How does a small protein grip a surface where charged and greasy side chains sit side by side? The site on this acyltransferase from Alkalilimnicola ehrlichii combines a glutamate-rich loop with a helix bearing leucine and methionine. A binder has to cover nonpolar groups without stranding the neighboring charges away from water. All structures and outcomes here come from computation, and none has been measured in an experiment.

The target, possibly one domain of the enzyme, is: MSDFDHLILGDSREVFDLGTSARVQAATEALAAQTEHEIAIVSRDLEASLYGSLPFIDAIRRMVAARRRNTRIRFLIHDPRPAILNRHRLVDLIRRLSSYLEVRVMGNEYREFNESFFVADRLAYLHRPTGDRFDGRVCFHDPLAARRLLGLFDEMWEYGTHDPNFRRLHL

The starting design, a 76-residue minibinder, is: DDDDDDDAERLRRRLLAAVRELRRRGLLPAFPGLDPAAVDRFSPSERASNFVYIRAHLREDRERRRSRGSGRSRSR

Computed backbone of the complex, before any changes:
């Protein structure tokens, strides 16, 4: 299927360079398929080709079904409009599964932060230093690098804001 | 944006303050080559990234102190 099918999250220490949308998609899907507890993603607009693909959505559903209490999937994005206007597959899941999935919009303090990354289970990462390009790296086991990226995520997450379009109104 | 020059200067000042806080805490060696003069050589994107990296490091340091239950007073 892809260069990443033999890799094991939490074990495989090899670092792979990414340079095309197809390799980024394959790496994203392979990471998500093996993630059990946590996902933290920074993305400009929820990138439907990556996070709206059926393999990614299926991985999200599997995580929620298997780990109700300790499953936490977080997306920090700059621009929510494309996801809402184009009916991104995650929008309905985020509304329905708010105990597990949360989206925040990047706060003004960090609006110029231009990196994109996906951290899985505090162990693995996919990192694109320039968020509008596909140049990047993926590693299925580097806890130190994953922790560093999560530190960036948590700092920016604290200043993230909520967009009403991702919330279900309750009456 | 409405006040891009003011926003850029605000970021620069906050970054400088963050670099000084790293030095005060003895954490600056974790950022080789980072000094106040380096801030002025960064592009706007580089300033934003470095600010996040520094703030994340300071957050990790604060959380380590809190997890020890010290309730650290502002000792010097």
């Amino acid at each position: 299927m892809s260069d990443f099918d033999h890799l094991i999250l939490g074990d495989s220490r090899e670092v792979f360079d990414l340079g095309t949308s197809a390799r980024v998609q394959a790496a994203t899907e392979a990471l998500a398929a093996q993630t059990e507890h946590e996902i933290a993603i920074v993305s400009r607009d929820l990138e439907a080709s990556l996070y709206g693909s059926l393999p990614f959505i299926d991985a999200i559903r599997r995580m929620v079904a298997a780990r109700r209490r300790n499953t936490r999937i977080r997306f920090l994005i700059h621009d929510p409009r494309p996801a809402i206007l184009n009916r991104h597959r995650l929008v309905d899941l985020i509304r329905r599964l708010s105990s597990y999935l949360e989206v925040r919009v990047m706060g003004n303090e960090y609006r110029e932060f231009n990196e994109s990354f996906f951290v899985a289970d505090r162990l693995a990462y996919l990192h694109r230093p320039t968020g509008d390009r596909f140049d990047g790296r993926v590693c299925f086991h580097d806890p130190l690098a994953a922790r560093r990226l999560l530190g960036l995520f948590d700092e920016m997450w604290e200043y993230g804001t909520h967009d009403p379009n991702f919330r279900r109104l309750h009456l | 944006d409405d006040d891009d020059d003011d926003d850029a200067e605000r970021l620069r000042r906050r970054l400088l303050a963050a670099v000084r806080e790293l030095r005060r805490r003895g954490l600056l060696p974790a950022f080789p080559g980072l000094d106040p003069a380096a801030v002025d050589r960064f592009s706007p994107s580089e300033r934003a990234s470095n600010f996040v990296y520094i703030r994340a490091h300071l957050r990790e340091d604060r959380e380590r102190r809190r997890s020890r239950g010290s309730g650290r007073s502002r000792s010097r």

The binder's third helix lies against the target's loop, around Tyr110 to Glu115, and its helix, around Leu152 to Tyr159. The binder's first helix reaches the loop too. Each variant is built from and compared with the baseline, the best design so far. All changes are in the binder.

Q: Binder Asp7 forms a salt bridge with target Arg111, Ser45 grazes target Glu112 and Asn114, and Phe51 rests on target Tyr110. What do D7H, S45Q and F51L do together?

A: They are predicted to boost binding, and this variant becomes the baseline. His7 packs against Arg111 in place of the salt bridge, Gln45 reaches Asn114, and Leu51 keeps the contact with Tyr110. Binder Pro44 also settles on Glu112, while binder Arg55 loses a hydrogen bond to target Tyr159. A closer fit along the loop may outweigh the lost polar bonds, but no single change can be credited.

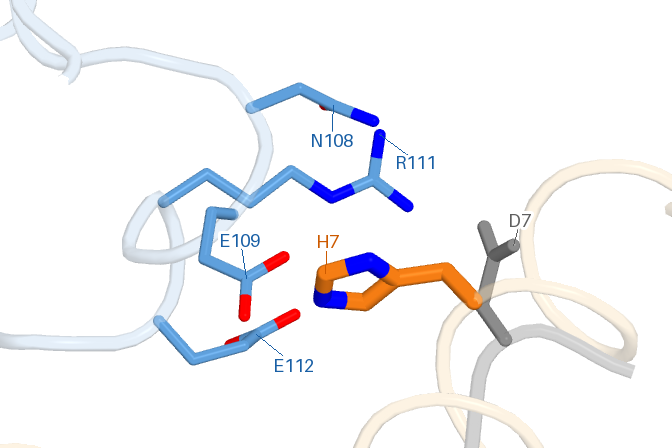
D7H is shown near target Asn108, Glu109, Arg111 and Glu112, with the old side chain gray, the new one orange and the target's residues blue. Throughout, dashed lines are the polar contacts of just the one model drawn; some don't hold up in repeat predictions, and the text doesn't count them.

Q: In the binder's first helix, Asp4 pairs with target Arg111, Leu11 lightly brushes target Glu112, and Arg14 lies against target Glu109 in a salt bridge. What follows from D4L, L11F and R14F?

A: The combination is predicted to diminish binding, so the baseline stays. The variant cannot be placed reliably on the target. Presenting greasy side chains to a charged stretch of loop, while removing its charge partners, is a plausible cause.

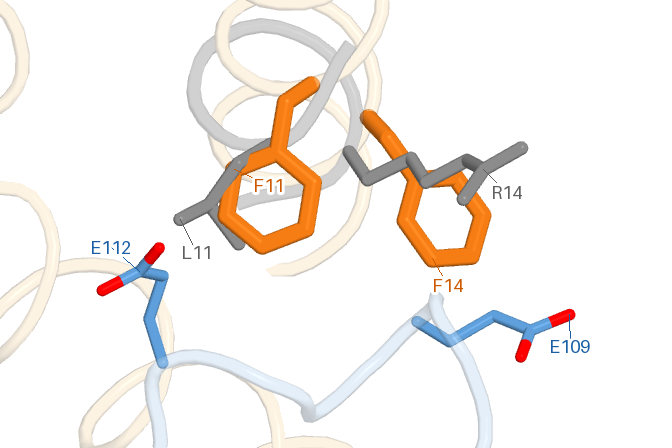
R14F and L11F are shown with target Glu109 and Glu112.

Q: Binder Arg55 hydrogen-bonds to target Tyr110 and lies along target Glu155. How does R55Y fare?

A: Predicted binding is essentially unchanged, and the baseline is kept. Tyr55 still packs on Glu155 but lacks the hydrogen bond, and binder Leu11 gains contact with target Glu112. The position apparently accepts another long side chain that can cover Glu155, even an uncharged one.

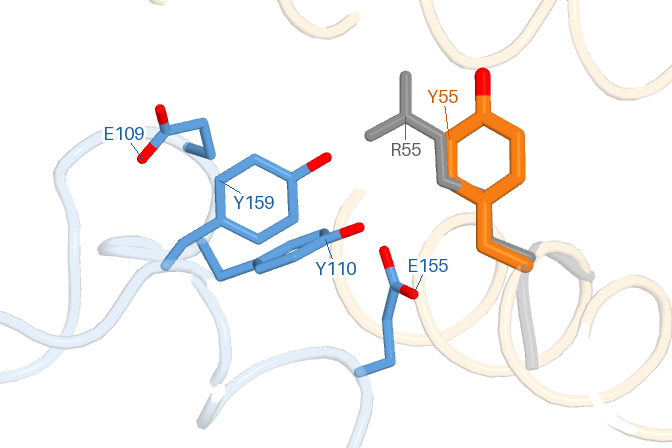
R55Y is shown among target Glu109, Tyr110, Glu155 and Tyr159.

Q: Binder Ala56 sits against Gly151 and Leu152 of the target helix. What is the effect of A56R?

A: This one change is predicted to diminish binding sharply and is dropped. No dependable bound arrangement emerges. Alanine facing glycine lets helices approach closely, so arginine probably has too little room, and target Arg148 nearby could repel its charge.

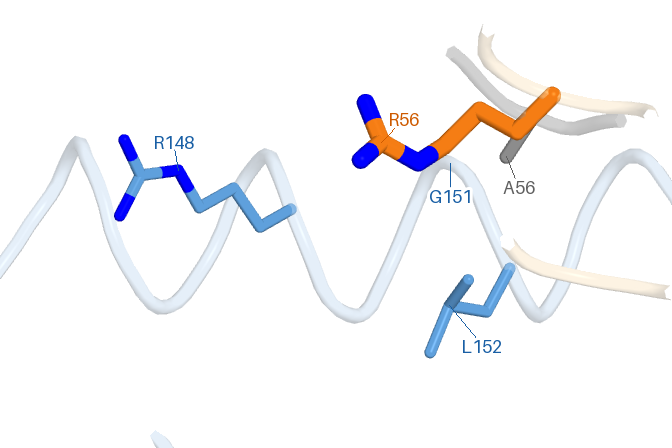
A56R is shown beside target Arg148, Gly151 and Leu152.

Q: Binder Val52 nestles among target Tyr110, Phe113, Leu152 and Met156. Beside it, Leu51 touches Tyr110, and Arg55 contacts Tyr110 and Glu155. What happens with L51I, V52H and R55Y?

A: Together they are predicted to diminish binding greatly, leaving the baseline in place and the variant's position uncertain. R55Y is tolerated alone, so suspicion falls on the other two. V52H is the likelier cause, since it puts a larger, polar ring into a hydrophobic pocket, though it is not tested separately.

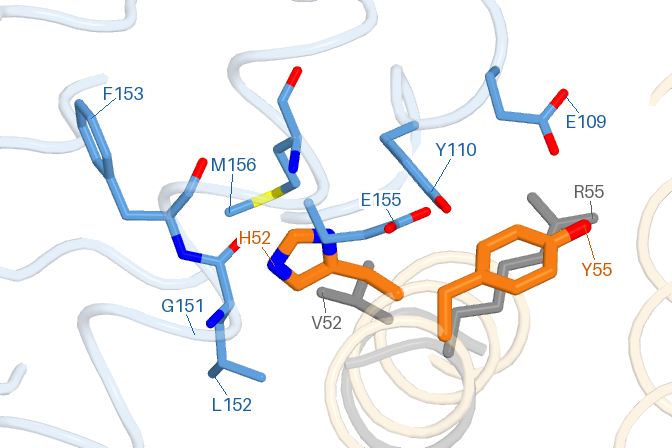
V52H and R55Y, laid onto the earlier design's pose, are shown with target residues including Tyr110, Leu152, Glu155 and Met156.

Q: Binder Leu11 skims target Glu112, Arg14 is salt-bridged to target Glu109, and Leu51 leans on target Tyr110. What comes of L11F, R14E and L51Y?

A: The set is predicted to diminish binding by a wide margin and is discarded. The new contacts cannot be read with confidence. R14E would turn attraction to Glu109 into repulsion, and the added rings may crowd the loop, although the starting design does accommodate phenylalanine at position 51.

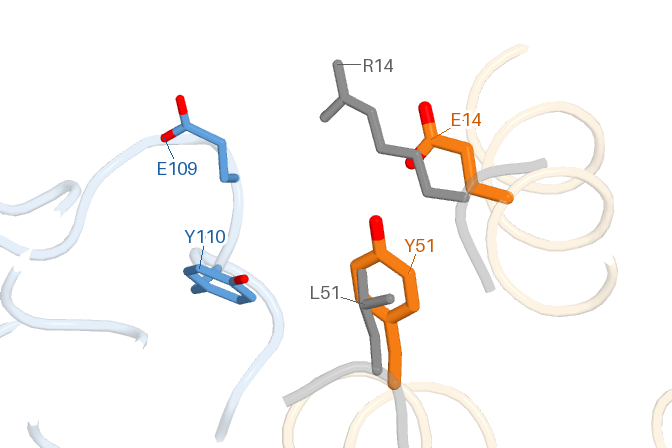
L51Y and R14E are shown with target Glu109 and Tyr110.

Q: Binder Asp3 is just within reach of target Arg111, Leu11 is at the edge of target Glu112, and Leu51 meets target Tyr110. What about D3E, L11F and L51V?

A: These changes are predicted to diminish binding, and the baseline holds. Again there is no trustworthy placement. D3E preserves the charge, whereas the shorter valine may fall short of Tyr110. L11F has now appeared in several unfavorable variants, which makes it suspect, but always alongside other changes.

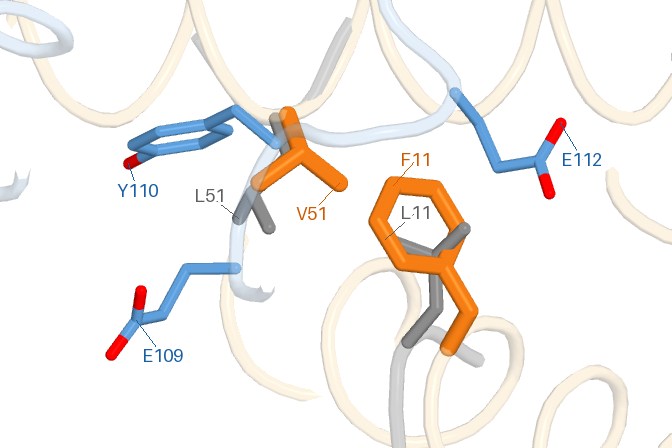
L11F and L51V are shown with target Glu109, Tyr110 and Glu112.

Q: Binder Ala48 packs against target Glu112 and Phe113. How does the design respond to A48R?

A: The change is predicted to diminish binding severely, so alanine stays. The variant finds no convincing fit. Although arginine could in principle pair with a loop glutamate, the loop lies within reach of a methyl group here, and a long side chain would probably push the partners apart.

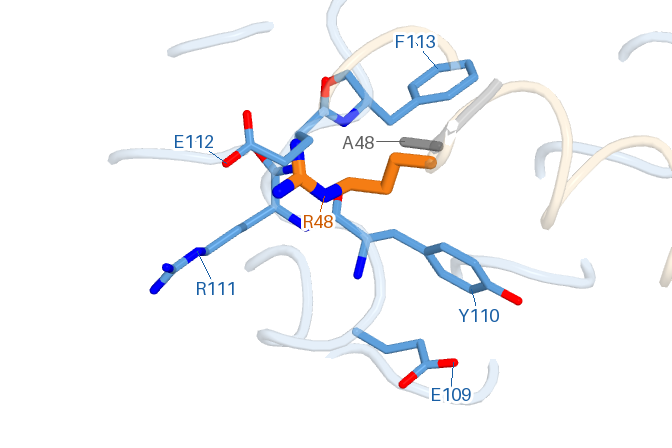
A48R, laid onto the earlier design's pose, is shown against the target loop from Glu109 to Phe113.

Q: Binder His57, in the third helix, has no lasting contact with the target. What does H57N do?

A: It is predicted to boost binding, and the variant becomes the new baseline. Asn57 makes no steady contact either. Elsewhere, binder His7 now packs on target Asn108, Leu11 packs on target Glu112, and Gln45 hydrogen-bonds to that same glutamate. The change may subtly alter how the binder's helices sit, but the contacts do not reveal how.

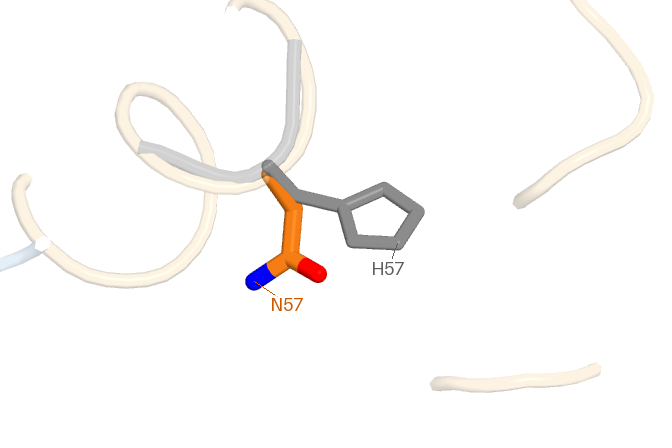
H57N is shown with no target residue close enough to be drawn.

Q: Binder Pro44 rests on target Glu112, and Ser49 touches target Phe113 while hydrogen-bonding to Glu115. Arg59 lies on target Glu155 in a salt bridge and hydrogen-bonds to the backbone of Gly151. What results from P44K, S49R and R59Y?

A: The trio is predicted to diminish binding and is not carried forward. Lys44 and Arg49 pack on Glu112 and Glu115, respectively, without forming salt bridges. Tyr59 has no steady hold on the target, and binder Leu11 slips off Glu112. Losing the polar bonds at positions 49 and 59 may explain the result. Placing a positive charge near glutamate does not guarantee an ion pair.

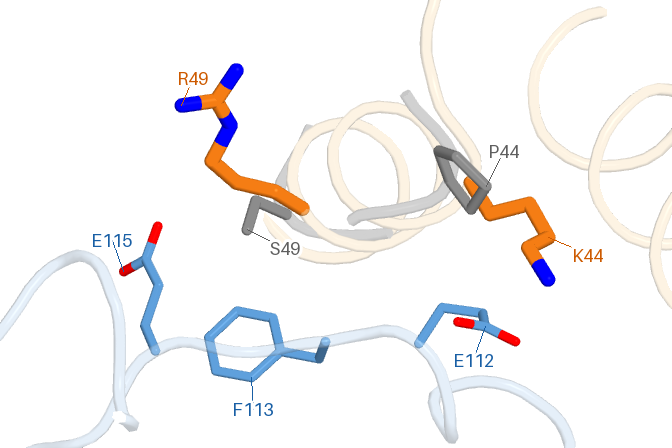
S49R and P44K are shown with target Glu112, Phe113 and Glu115.

Q: Binder Leu11 packs on target Glu112, and Ser49 contacts target Phe113 and Glu115. Arg55 now forms a salt bridge with target Glu109, besides contacting Tyr110 and Glu155. How do L11Q, S49E and R55F fare?

A: This variant is predicted to diminish binding markedly, and the baseline remains. Its bound position is unresolved. Glu49 would confront Glu115 with a like charge, a reasonable suspect. Phe55 also gives up polar bonds, but the earlier tolerance of tyrosine suggests that an aromatic ring there is not the whole explanation.

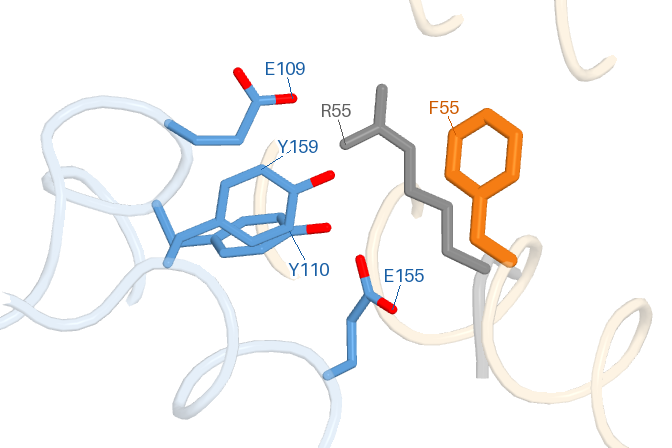
R55F, laid onto the earlier design's pose, is shown with target Glu109, Tyr110, Glu155 and Tyr159.

Q: Binder Asp4 makes a salt bridge with target Arg111. What is the effect of D4H?

A: It leaves predicted binding about level and is not adopted. His4 has no steady target contact, and binder His7 and Arg59 lose their packing on target Asn108 and Glu155, respectively. The salt bridge seems dispensable, perhaps because water competes well for charges at the rim. By extension, its loss alone probably does not explain the D4L variant.

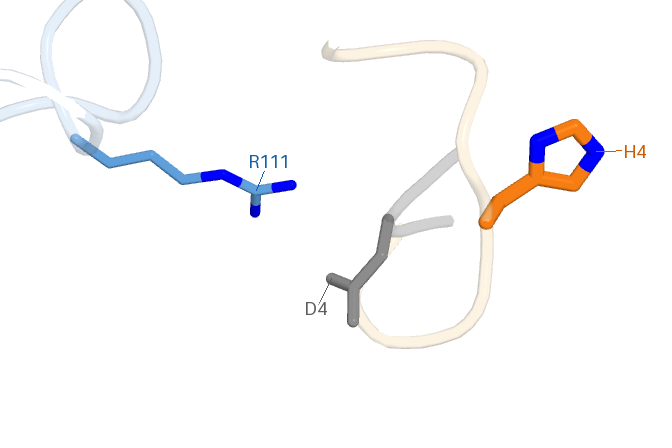
D4H is shown with target Arg111.

Q: Binder Ser70 ends the third helix, and Gly71 and Ser75 lie in the tail beyond it, none in steady contact with the target. What do S70L, G71P and S75R do?

A: They make little difference to predicted binding, so the baseline stands. The new residues also stay clear of the target, which probably explains the result. His7 and Arg59 lose the same packing as in the previous variant, suggesting that those contacts are marginal.

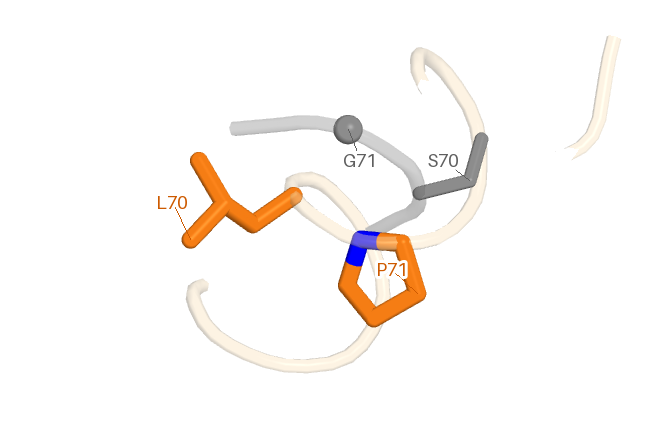
S70L and G71P are shown with no target residue near enough to be drawn.

Q: Binder Ser49 touches target Phe113 and hydrogen-bonds to target Glu115. What happens with S49H alone?

A: Binding is predicted to stay much the same, and serine is retained. His49 keeps the hydrogen bond and packs on Glu115. Binder Arg59 shifts its packing from target Glu155 to Glu158, while Val52 loses contact with Phe113 and His7 with target Asn108. Preserving the bond to Glu115 may matter more than size here, since neither arginine nor glutamate is seen to make it.

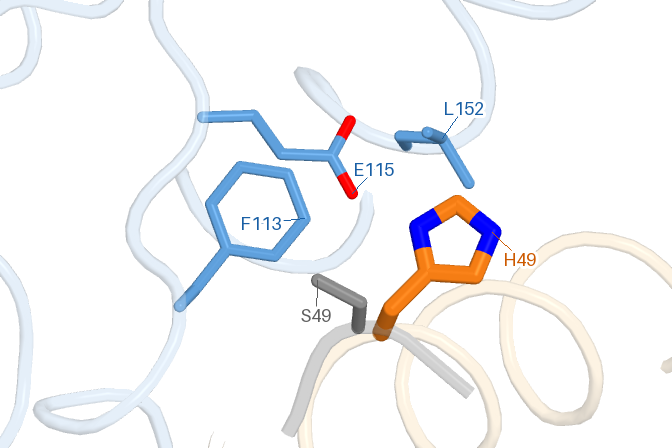
S49H is shown with target Phe113, Glu115 and Leu152.

Q: Binder Tyr53 packs against target Arg148 and Leu152. What follows from Y53R?

A: The change is predicted to boost binding, and this variant takes over as the baseline. Arg53 still packs on Leu152 and adds a salt bridge with target Glu115, though binder Ser49 loses contact with Phe113. Arginine probably suits this boundary because its hydrocarbon stem covers the leucine while its charged tip reaches the glutamate.

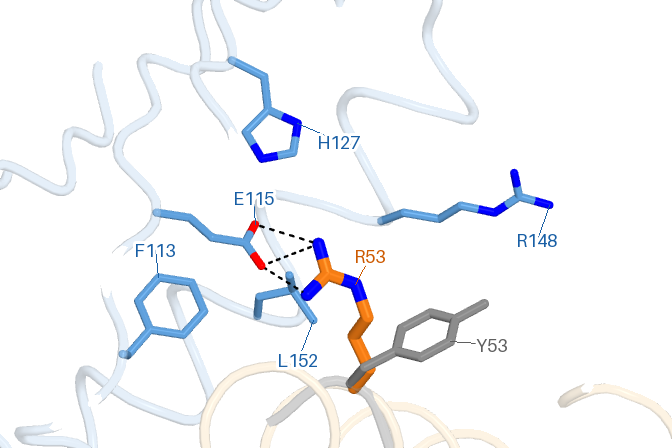
Y53R is shown among target Phe113, Glu115, His127, Arg148 and Leu152.

The best design overall carries D7H, S45Q, F51L, Y53R and H57N. Together these changes are predicted to boost binding greatly over the start, and the interface is modelled with confidence.

Its sequence is: DDDDDDHAERLRRRLLAAVRELRRRGLLPAFPGLDPAAVDRFSPQERASNLVRIRANLREDRERRRSRGSGRSRSR

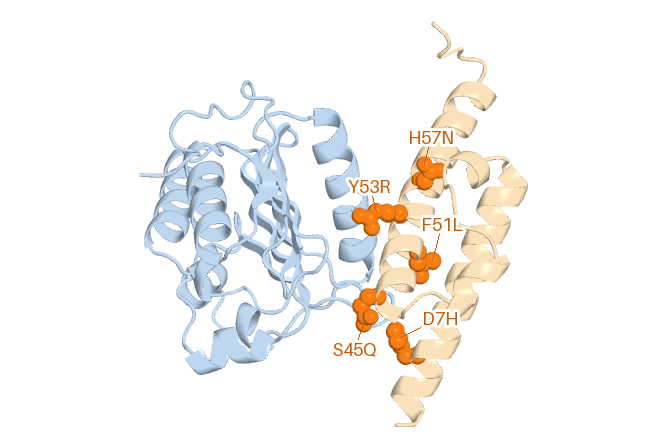
The whole final complex is shown with the target pale blue, the binder pale orange and the side chains that differ from the start as orange spheres.

For this target, the predictions favor a closely fitting helix with a nonpolar center. Binder Val52 occupies the pocket formed by target Tyr110, Phe113, Leu152 and Met156, and Leu51 covers Tyr110. Alanine suits positions 48 and 56, where space appears tight and arginine is strongly disfavored.

Around that center, the predictions favor partners for the target's glutamates: Arg53 and a hydrogen-bonding residue at position 49 for Glu115, Gln45 for Glu112, Arg14 and Arg55 for Glu109, and Arg59 for Glu155. His7, Leu11 and Pro44 add packing along the loop. Asn57 is favored for unclear reasons, while positions 4, 49 and 55 and the tail allow some variation.

The clearest thing to avoid is bulk at positions 48 and 56. On weaker evidence, drawn from combined changes, the predictions also argue against a polar ring at position 52, phenylalanine at position 11, loss of arginine at position 59, and acidic side chains at positions 14 and 49, where they would face the target's glutamates.